The starting design is a 120-residue nanobody modelled against the ribonuclease VapC from the Bacteroidota/Chlorobiota group. Nothing here has been tested at the bench: the structures, and all effects on binding, are computer predictions.

Target sequence: MIVVDTDVVSAFWIRGGRTSVARQARKRDGDWVVPPLWRSEFRSVLRQYLVGGYVSLGQALWFAEKAEADLRGRERATGTADVLRLVERTGHSAYDCEYVALAEAEGARLVTGDRTVARLFPTTAVLLEDFAAGG

Starting nanobody: QVQLQESGGGLVQAGGSLRLSCAASGSLDGLQEMDWDRQAPGKQRELVATISIAGETDYADSVKGRFTISRDNAKNTVYLQMNSLKPEDTAVYYCNAGLYISADDWETYWGQGTQVTVSS

In silico complex, binder last:
């Protein structure tokens, strides 16, 4: 079981340069867990593709529907105190700290597309490319 | 189901240009990429150009700098602009579309092809 961030979910569902690595990560560990925040973040990703003219509304709805169905029952709440302790310690985004706090609470790795998160939380977080390669 | 209709093929002199079109219809909600492939007589089909739903492109080395793939999302149409054509580019050009049906299920749909002939 791993916690994944929205960059990993997006790479998995929306074909682009990171899709093959995200699929390798899924083959290594397909037991994905997310905080409820992921829904709003994924919608924000889809907004970028809609406004940029890359996808139709029907396509964006398809991505949202499939990703939400895949993660049904996989959302786990994160305690406010755990998130704010990470914010106090690092000064980092509460949004990113929510993913890290969940991974810590579950005793799991956070697989992330964000090099800054991987650097700030090296015992909990691992970069997507490193995880896919065995690291 | 997805249907693909290619157009724009023909006879052109070396150094000339052609623009191929591929209009897609049907259920496109799971669309991930669209490609142009080509097959010359007696040769295996080869990938020419690809464009992902995110707009990322890639090309065969033999066509880099001469061919450009693009997509008009409003028309569900993909184009191949072929410049500086060579006799070696003579082939039937096929459009195809790759779609996820589910997380693990991929389907590919093919057009019927359009002939490109480049005379020396």
């Amino acid at each position: 079981m791993i916690v994944v961030d929205t960059d990993v979910v997006s790479a998995f569902w929306i074909r682009g340069g990171r899709t093959s690595v995200a699929r390798q990560a899924r083959k290594r560990d397909g037991d994905w867990v997310v905080p409820p925040l992921w829904r709003s973040e994924f919608r924000s990703v889809l907004r970028q593709y809609l406004v940029g003219g890359y996808v139709s509304l029907g396509q964006a709805l398809w991505f949202a529907e499939k990703a939400e169905a895949d993660l049904r029952g996989r959302e786990r709440a994160t305690g406010t105190a755990d998130v704010l302790r990470l914010v106090e310690r690092t000064g980092h985004s509460a949004y990113d700290c929510e993913y890290v706090a969940l991974a810590e609470a579950e005793g799991a790795r956070l697989v992330t597309g964000d090099r800054t998160v991987a650097r700030l939380f090296p015992t909990t977080a691992v970069l997507l490319e490193d995880f896919a390669a065995g690291g | 189901q997805v249907q693909l209709q290619e157009s724009g093929g023909g006879l052109v002199q070396a150094g000339g240009s052609l623009r191929l079109s591929c209009a897609a219809s049907g259920s496109l909600d799971g669309l991930q990429e669209m490609d142009w492939d080509r097959q010359a007589p007696g040769k295996q089909r080869e990938l020419v150009a690809t464009i992902s739903i995110a707009g990322e492109t890639d090309y065969a080395d033999s066509v880099k700098g001469r061919f450009t793939i693009s997509r008009d999302n409003a028309k569900n149409t993909v184009y191949l602009q072929m410049n500086s054509l060579k006799p070696e580019d003579t082939a039937v050009y096929y459009c195809n579309a790759g779609l996820y049906i589910s997380a693990d299920d991929w389907e590919t749909y093919w057009g019927q092809g359009t002939q490109v002939t480049v005379s020396s």

Residues are numbered sequentially along each chain, not by an antibody scheme. All three binding loops meet the target. In CDR1, Leu28 and Asp29 lie against the target's helical Gln59 and Trp62, while Gln32 and Glu33 hold the loop around its Arg15. CDR2 reaches that same loop and the target's Tyr49 and Val55, with framework residues Arg71 and Asn73 beside the target's Tyr54. In CDR3, Tyr100 and Ala103 face the target's Phe12, Trp13, Arg23 and Trp62, and Trp106 leans on its Arg15.

Each variant is made from, and compared with, the best design so far, called the parent sequence.

Problem: What happens when CDR2 takes the mutations S52F and A54L?

Solution: The modelled interaction gets much stronger. Ser52 hydrogen-bonded to the backbone of the target's Arg15; Phe52 rests against that residue instead. Ala54 reached only the target's Tyr49, whereas Leu54 also meets its Ile14 and Tyr54. The added hydrophobic burial probably outweighs the lost bond and some lost packing by the binder's Glu33, Glu56 and Trp106, though neither mutation can be credited alone. Both are carried forward.

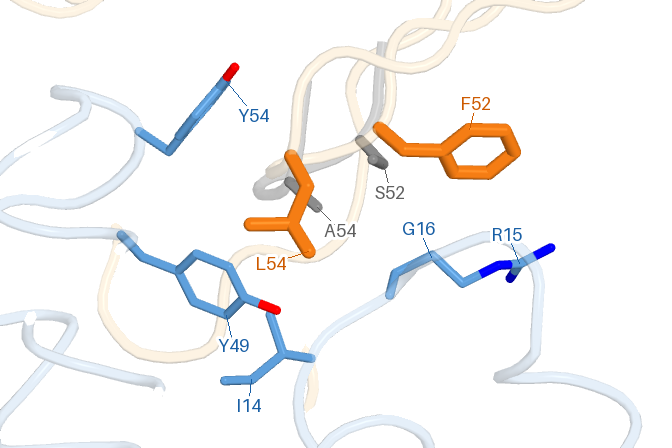
S52F and A54L near the target's Ile14, Arg15, Tyr49 and Tyr54, with old side chains gray, new ones orange and target residues blue. These views use one predicted model apiece and draw its polar contacts as dashes; the description keeps to bonds found in a majority of the models.

Problem: How does the design respond to I53Q and E56L, also in CDR2?

Solution: It ranks far worse, and the model cannot place it reliably. In the parent sequence, Ile53 sits against the target's Val55 and Phe63, while Glu56 only grazes its Gly16 and Gly17. A polar glutamine may suit that nonpolar patch poorly, but the two effects cannot be separated. Neither mutation is kept.

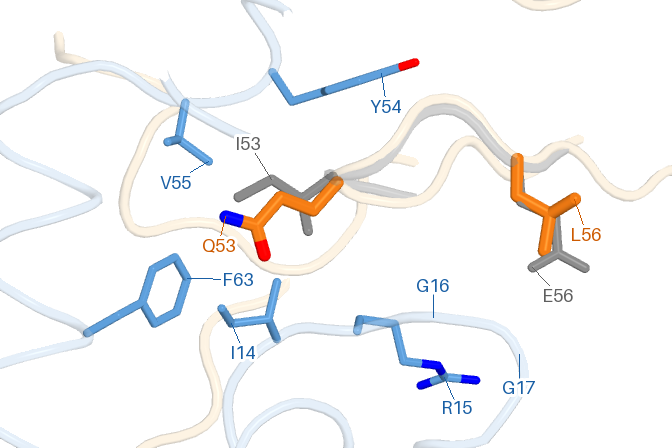
I53Q and E56L laid onto the parent's pose, near the target's Gly16, Gly17, Val55 and Phe63.

Problem: What does L54D do on its own?

Solution: This variant scores far below the parent sequence. Asp54 keeps contact with the target's Tyr49 but loses its Ile14 and Tyr54. A short, charged side chain is costly to shield from water and covers less surface than leucine, which likely explains the drop despite new packing by the binder's Ile53 and Tyr100. Leu54 stays.

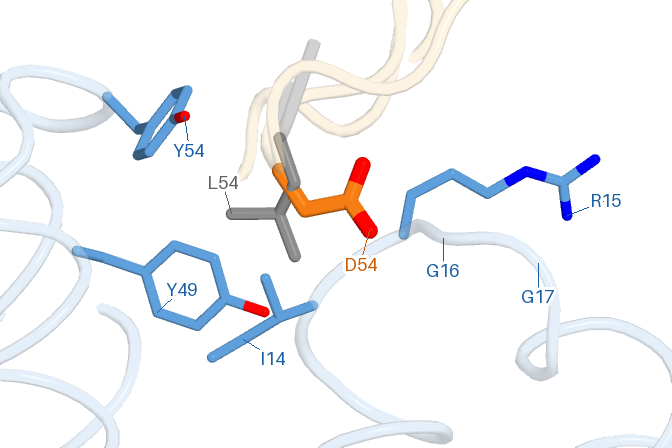
L54D among the target's Ile14, Tyr49 and Tyr54.

Problem: What comes of combining Q32H in CDR1 with F52Y in CDR2?

Solution: The calculation strongly disfavors the pair and finds no dependable binding arrangement. Both parent residues touch the target's Arg15, and Gln32 also hydrogen-bonds to the backbone of its Trp13 and Arg15. Histidine may not reproduce the amide's bonding geometry, or tyrosine's hydroxyl may be hard to accommodate. Both are discarded.

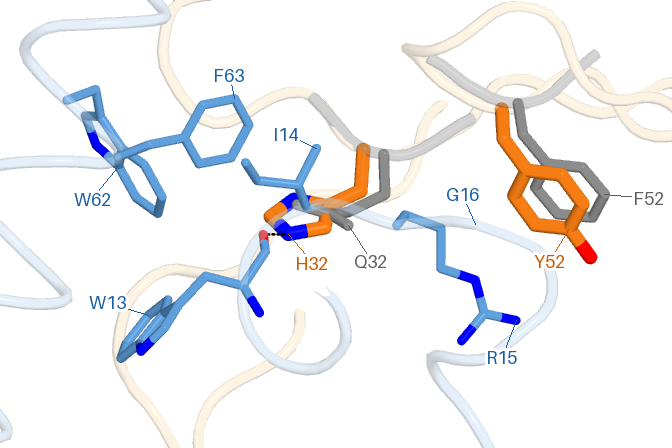
Q32H and F52Y around the target's Trp13, Ile14 and Arg15.

Problem: How does a variant with G30S in CDR1 and S102N in CDR3 fare?

Solution: It is expected to be a weaker binder. Gly30 skims the target's Trp62 and Phe63, and Ser30 settles against Trp62. Asn102, like the serine before it, hardly reaches the target's Trp13. The binder's Asp29, Gln32 and Glu33 also gain contacts, so the contacts do not explain the decline. The parent sequence is unchanged.

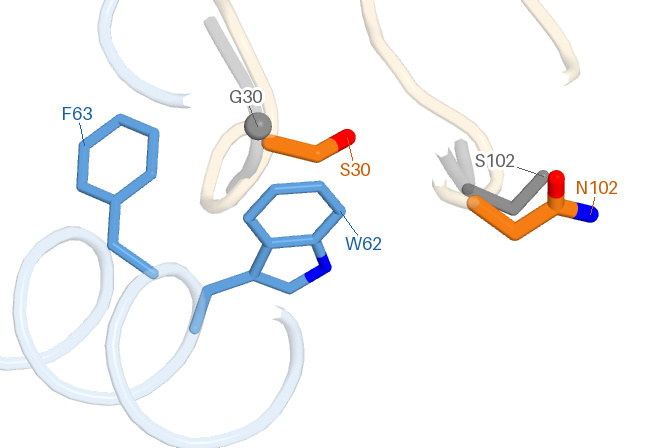
The G30S and S102N variant, with the target's Trp62 and Phe63.

Problem: What is the effect of L54F together with Y100H?

Solution: The modelled interaction gets much weaker. Phe54 retains the target's Ile14 and Tyr49 but trades its Tyr54 for Arg15. Tyr100 touched and hydrogen-bonded to the target's Arg23; His100 instead bonds to the backbone of its Phe12 and lies against Phe12, Trp13 and Trp62. The binder's Ala103 also loses its bond to Arg23, although Asp104 gains a salt bridge to the target's Arg26. With so much rearranged, the cause is unclear, and neither mutation is retained.

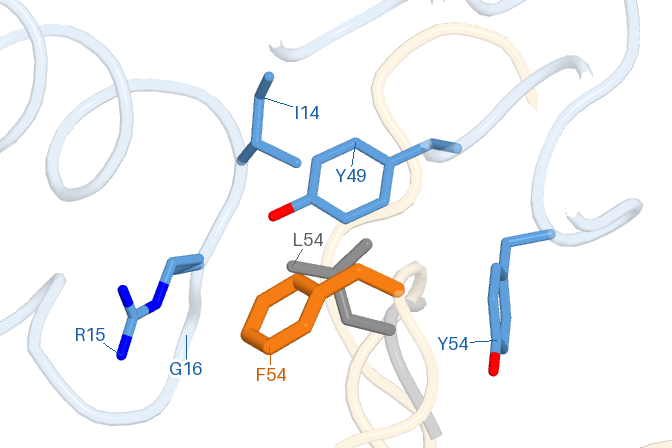
L54F beside the target's Ile14, Arg15, Tyr49 and Tyr54.

Problem: Where do the CDR3 mutations Y100W and A103D leave the design?

Solution: They rank it worse. Trp100 touches the target's Arg23 and Trp62 but lacks tyrosine's hydrogen bond to Arg23. Ala103 nestled against the target's Phe12 and Trp13, with its backbone bonded to Arg23; Asp103 manages only a glancing contact with Trp13. A charge may be unwelcome beside those rings, though either mutation could contribute, and the binder's Ile53 also leaves the target's Phe63. The variant is set aside.

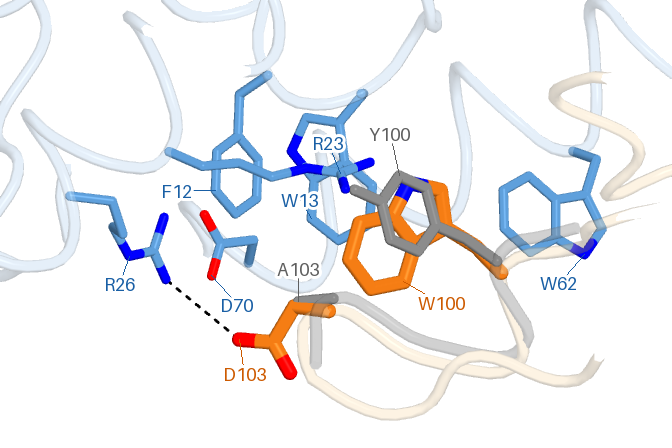
Y100W and A103D near the target's Phe12, Trp13, Arg23 and Trp62.

Problem: What follows from G30L plus Y100F?

Solution: The variant scores far below the parent sequence, with too uncertain a placement to read new contacts. Leucine adds bulk where Gly30 skims the target's Trp62 and Phe63, and phenylalanine lacks the hydroxyl that Tyr100 can offer the target's Arg23. Either could matter, and both are dropped.

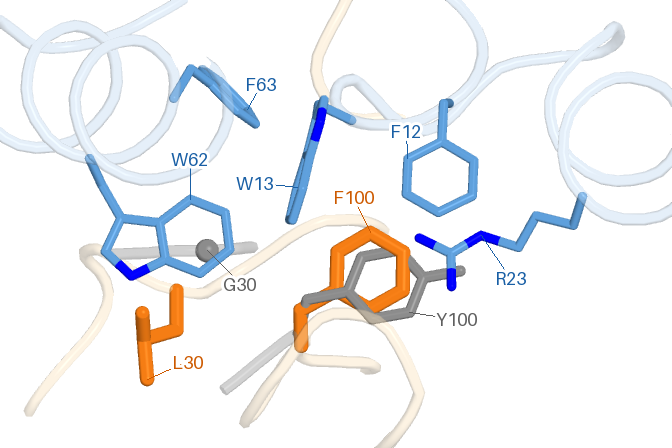
G30L and Y100F with the target's Arg23, Trp62 and Phe63.

Problem: Does S102D alone change the prediction?

Solution: The ranking is essentially unchanged. Ser102 only brushes the target's Trp13, and Asp102 brushes its Trp13, Trp62 and Lys66 without forming a salt bridge to the lysine. The position seems peripheral enough to tolerate a small charged residue. The parent sequence keeps Ser102.

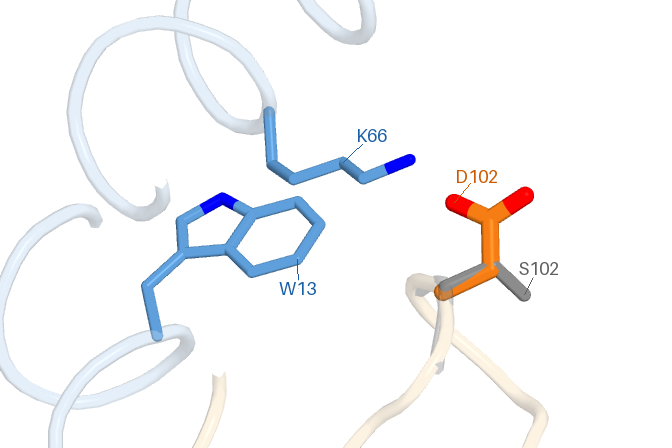
S102D near the target's Trp13 and Lys66.

Problem: How do L31F in CDR1 and L54I in CDR2 compare with the two leucines?

Solution: The calculation disfavors them. Phe31 stays as marginal to the target's Gln59 and Phe63 as Leu31 was. Ile54 keeps the target's Tyr49 and picks up its Gly16, but gives up its Ile14 and Tyr54. Isoleucine branches closer to the backbone, so shape may matter here as well as hydrophobicity, although L31F could share the blame. Both leucines remain.

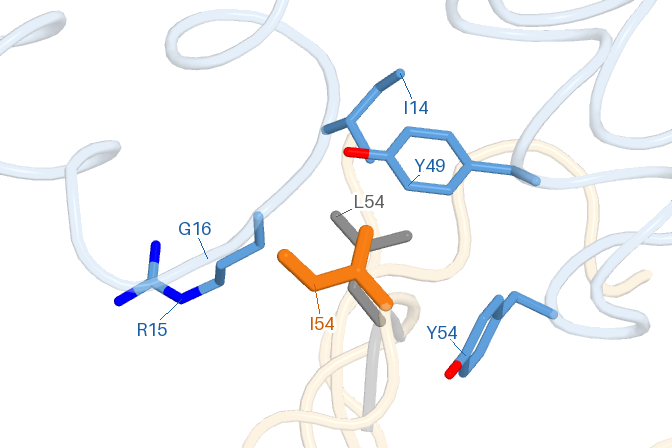
L54I with the target's Ile14, Gly16, Tyr49 and Tyr54.

Problem: What about S102W?

Solution: The modelled interaction gets weaker. Where serine scarcely met the target's Trp13, Trp102 spreads across its Trp13, Lys66, Ala69 and Asp70. The broader contact does not account for the result; perhaps covering charged residues with a large ring costs more than it returns. Ser102 stays.

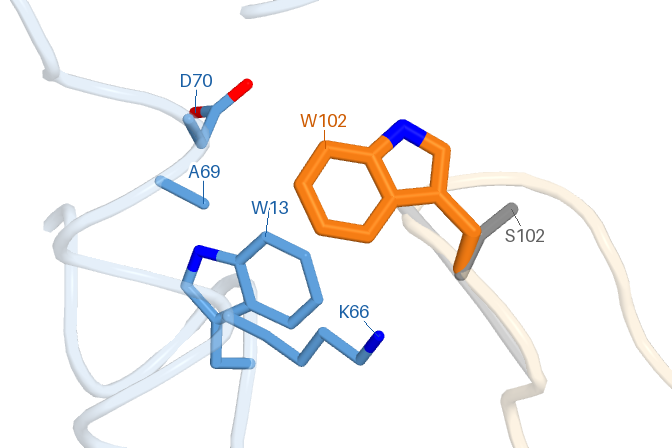
S102W against the target's Trp13, Lys66, Ala69 and Asp70.

Problem: What does the single mutation G30H do?

Solution: The variant is expected to be a much weaker binder. His30 presses against the target's Trp62 and hydrogen-bonds to it, where glycine hardly touched. However, the binder's Asp29 loses Trp62, and Gln32 loses its bond to the backbone of the target's Trp13, even as some packing appears elsewhere. Together with the serine and leucine variants, this suggests that CDR1 depends on glycine's small size or backbone freedom. Gly30 is retained.

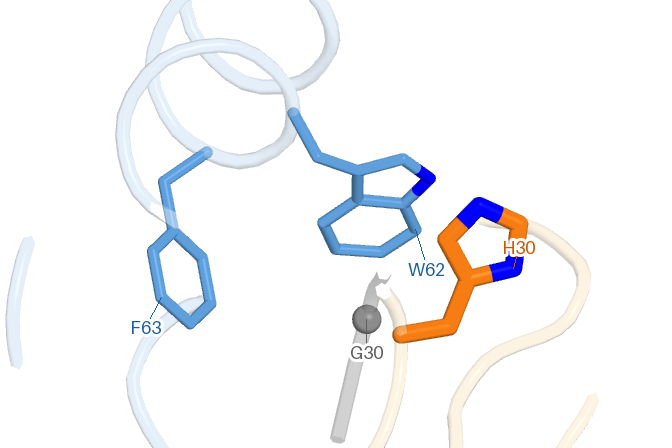
G30H beside the target's Trp62 and Phe63.

Problem: How does L28N affect the design?

Solution: It scores about level with the parent sequence. Leu28 hydrogen-bonds to the target's Gln59 through its backbone, whereas Asn28 makes only a faint contact there. Neither that bond nor the leucine side chain appears decisive. The mutation is not adopted.

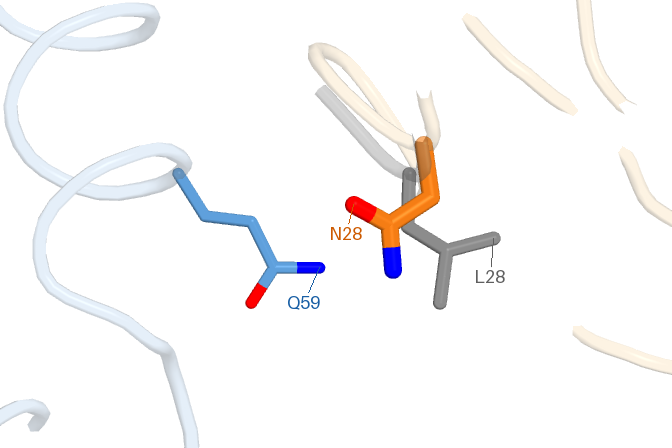
L28N next to the target's Gln59.

Problem: And if L28Q is paired with D29L?

Solution: The pair ranks far worse. Gln28 only skirts the target's Ser56 and Gln59. Leu29 takes over the backbone bond to Gln59 and touches the target's Trp62, as Asp29 did. The binder's Gln32, Asn73 and Tyr100 gain contacts too, so the interface offers no clear explanation. Since position 28 tolerates asparagine, losing Asp29 is the likelier cause, but this is unproven. Neither mutation goes forward.

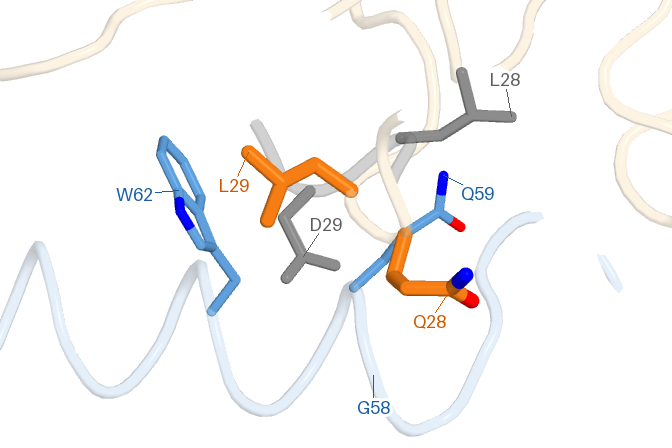
L28Q and D29L near the target's Gly58, Gln59 and Trp62.

Problem: What happens with D29T by itself?

Solution: It is heavily disfavored by the calculation, which no longer settles on a trustworthy complex. Asp29 lies against the target's Trp62 in the parent sequence. Since leucine preserved that contact in another poorly ranked variant, aspartate may contribute something further, such as its charge or support for the loop's shape. Asp29 stays.

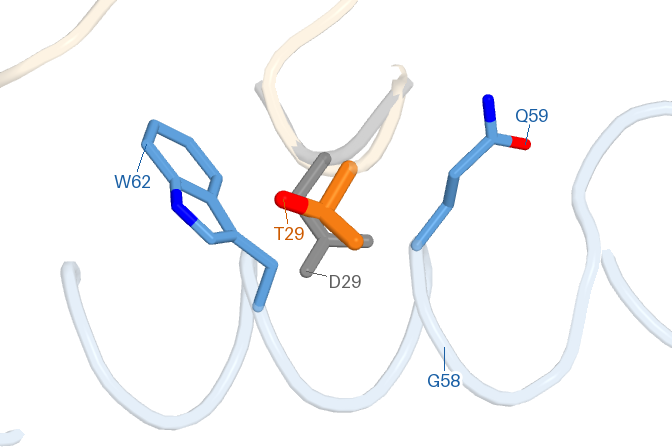
D29T by the target's Gly58, Gln59 and Trp62.

Problem: What is the effect of W106E in CDR3?

Solution: The modelled interaction gets stronger. Trp106 has no consistent target contact in the parent sequence, while Glu106 forms a salt bridge with the target's Arg23. The binder's Ala103 loses its backbone bond to that arginine, but Tyr100 gains a bond to the backbone of the target's Phe12 and contacts with its Trp13 and Trp62. Exchanging an idle ring for a complementary charge plausibly drives the gain. W106E joins the parent sequence.

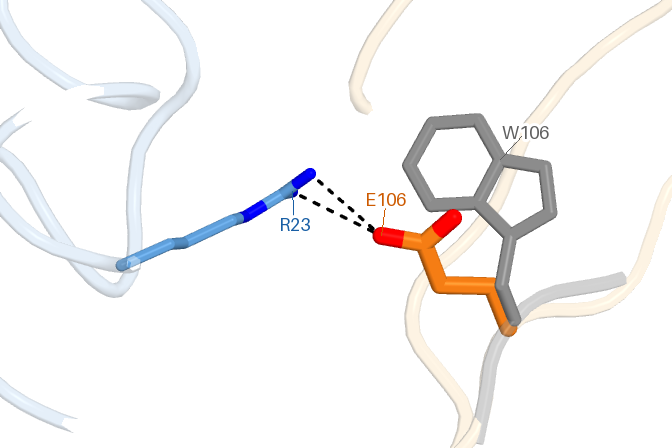
W106E and the target's Arg23.

Problem: With Glu106 in place, what does Y100M do?

Solution: This variant scores above the parent sequence. Tyr100 hydrogen-bonded to the target's Arg23 and Phe12 backbone and touched its Trp13, Arg23 and Trp62. Met100 simply lies against Phe12 and Trp13, while the binder's Gln32 gains a hydrogen bond to Arg23. Flexible, nonpolar methionine may fit those aromatic rings well, with Glu106 and Gln32 satisfying the arginine. The mutation is kept.

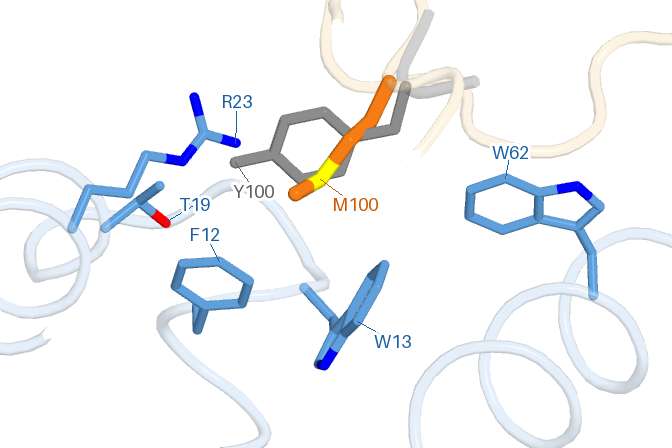
Y100M among the target's Phe12, Trp13, Arg23 and Trp62.

The best design overall carries S52F, A54L, Y100M and W106E. It ranks far better than the start, and its interface is predicted with confidence.

Final nanobody: QVQLQESGGGLVQAGGSLRLSCAASGSLDGLQEMDWDRQAPGKQRELVATIFILGETDYADSVKGRFTISRDNAKNTVYLQMNSLKPEDTAVYYCNAGLMISADDEETYWGQGTQVTVSS

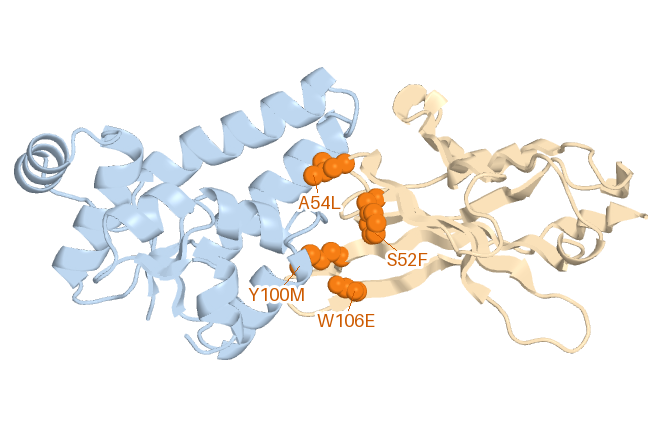
The final complex, with the target pale blue, the binder pale orange and the side chains that differ from the start as orange spheres.

For this target, the predictions favor nonpolar side chains across CDR2: Phe52 against the target's Arg15, Ile53 over its Val55 and Phe63, and Leu54 among its Ile14, Tyr49 and Tyr54. The target's Phe12 and Trp13 likewise suit nonpolar partners, here Met100 and Ala103. Histidine, tryptophan and phenylalanine at position 100 all appear in lower-ranked variants, but always with a second mutation and without Glu106.

The target's arginines also call for acidic and polar partners: Glu33 for Arg15, Glu106 for Arg23, and Gln32 bonding to both Arg23 and the backbone of Trp13 and Arg15. Beside the target's Trp62, the calculation favors leaving the binder's Asp29 and Gly30 alone.

Binder positions 28 and 102 each accept a small polar replacement with no predicted gain. The changes to avoid are aspartate at 54, threonine at 29 and bulky rings at 30 or 102, even where a ring adds contacts.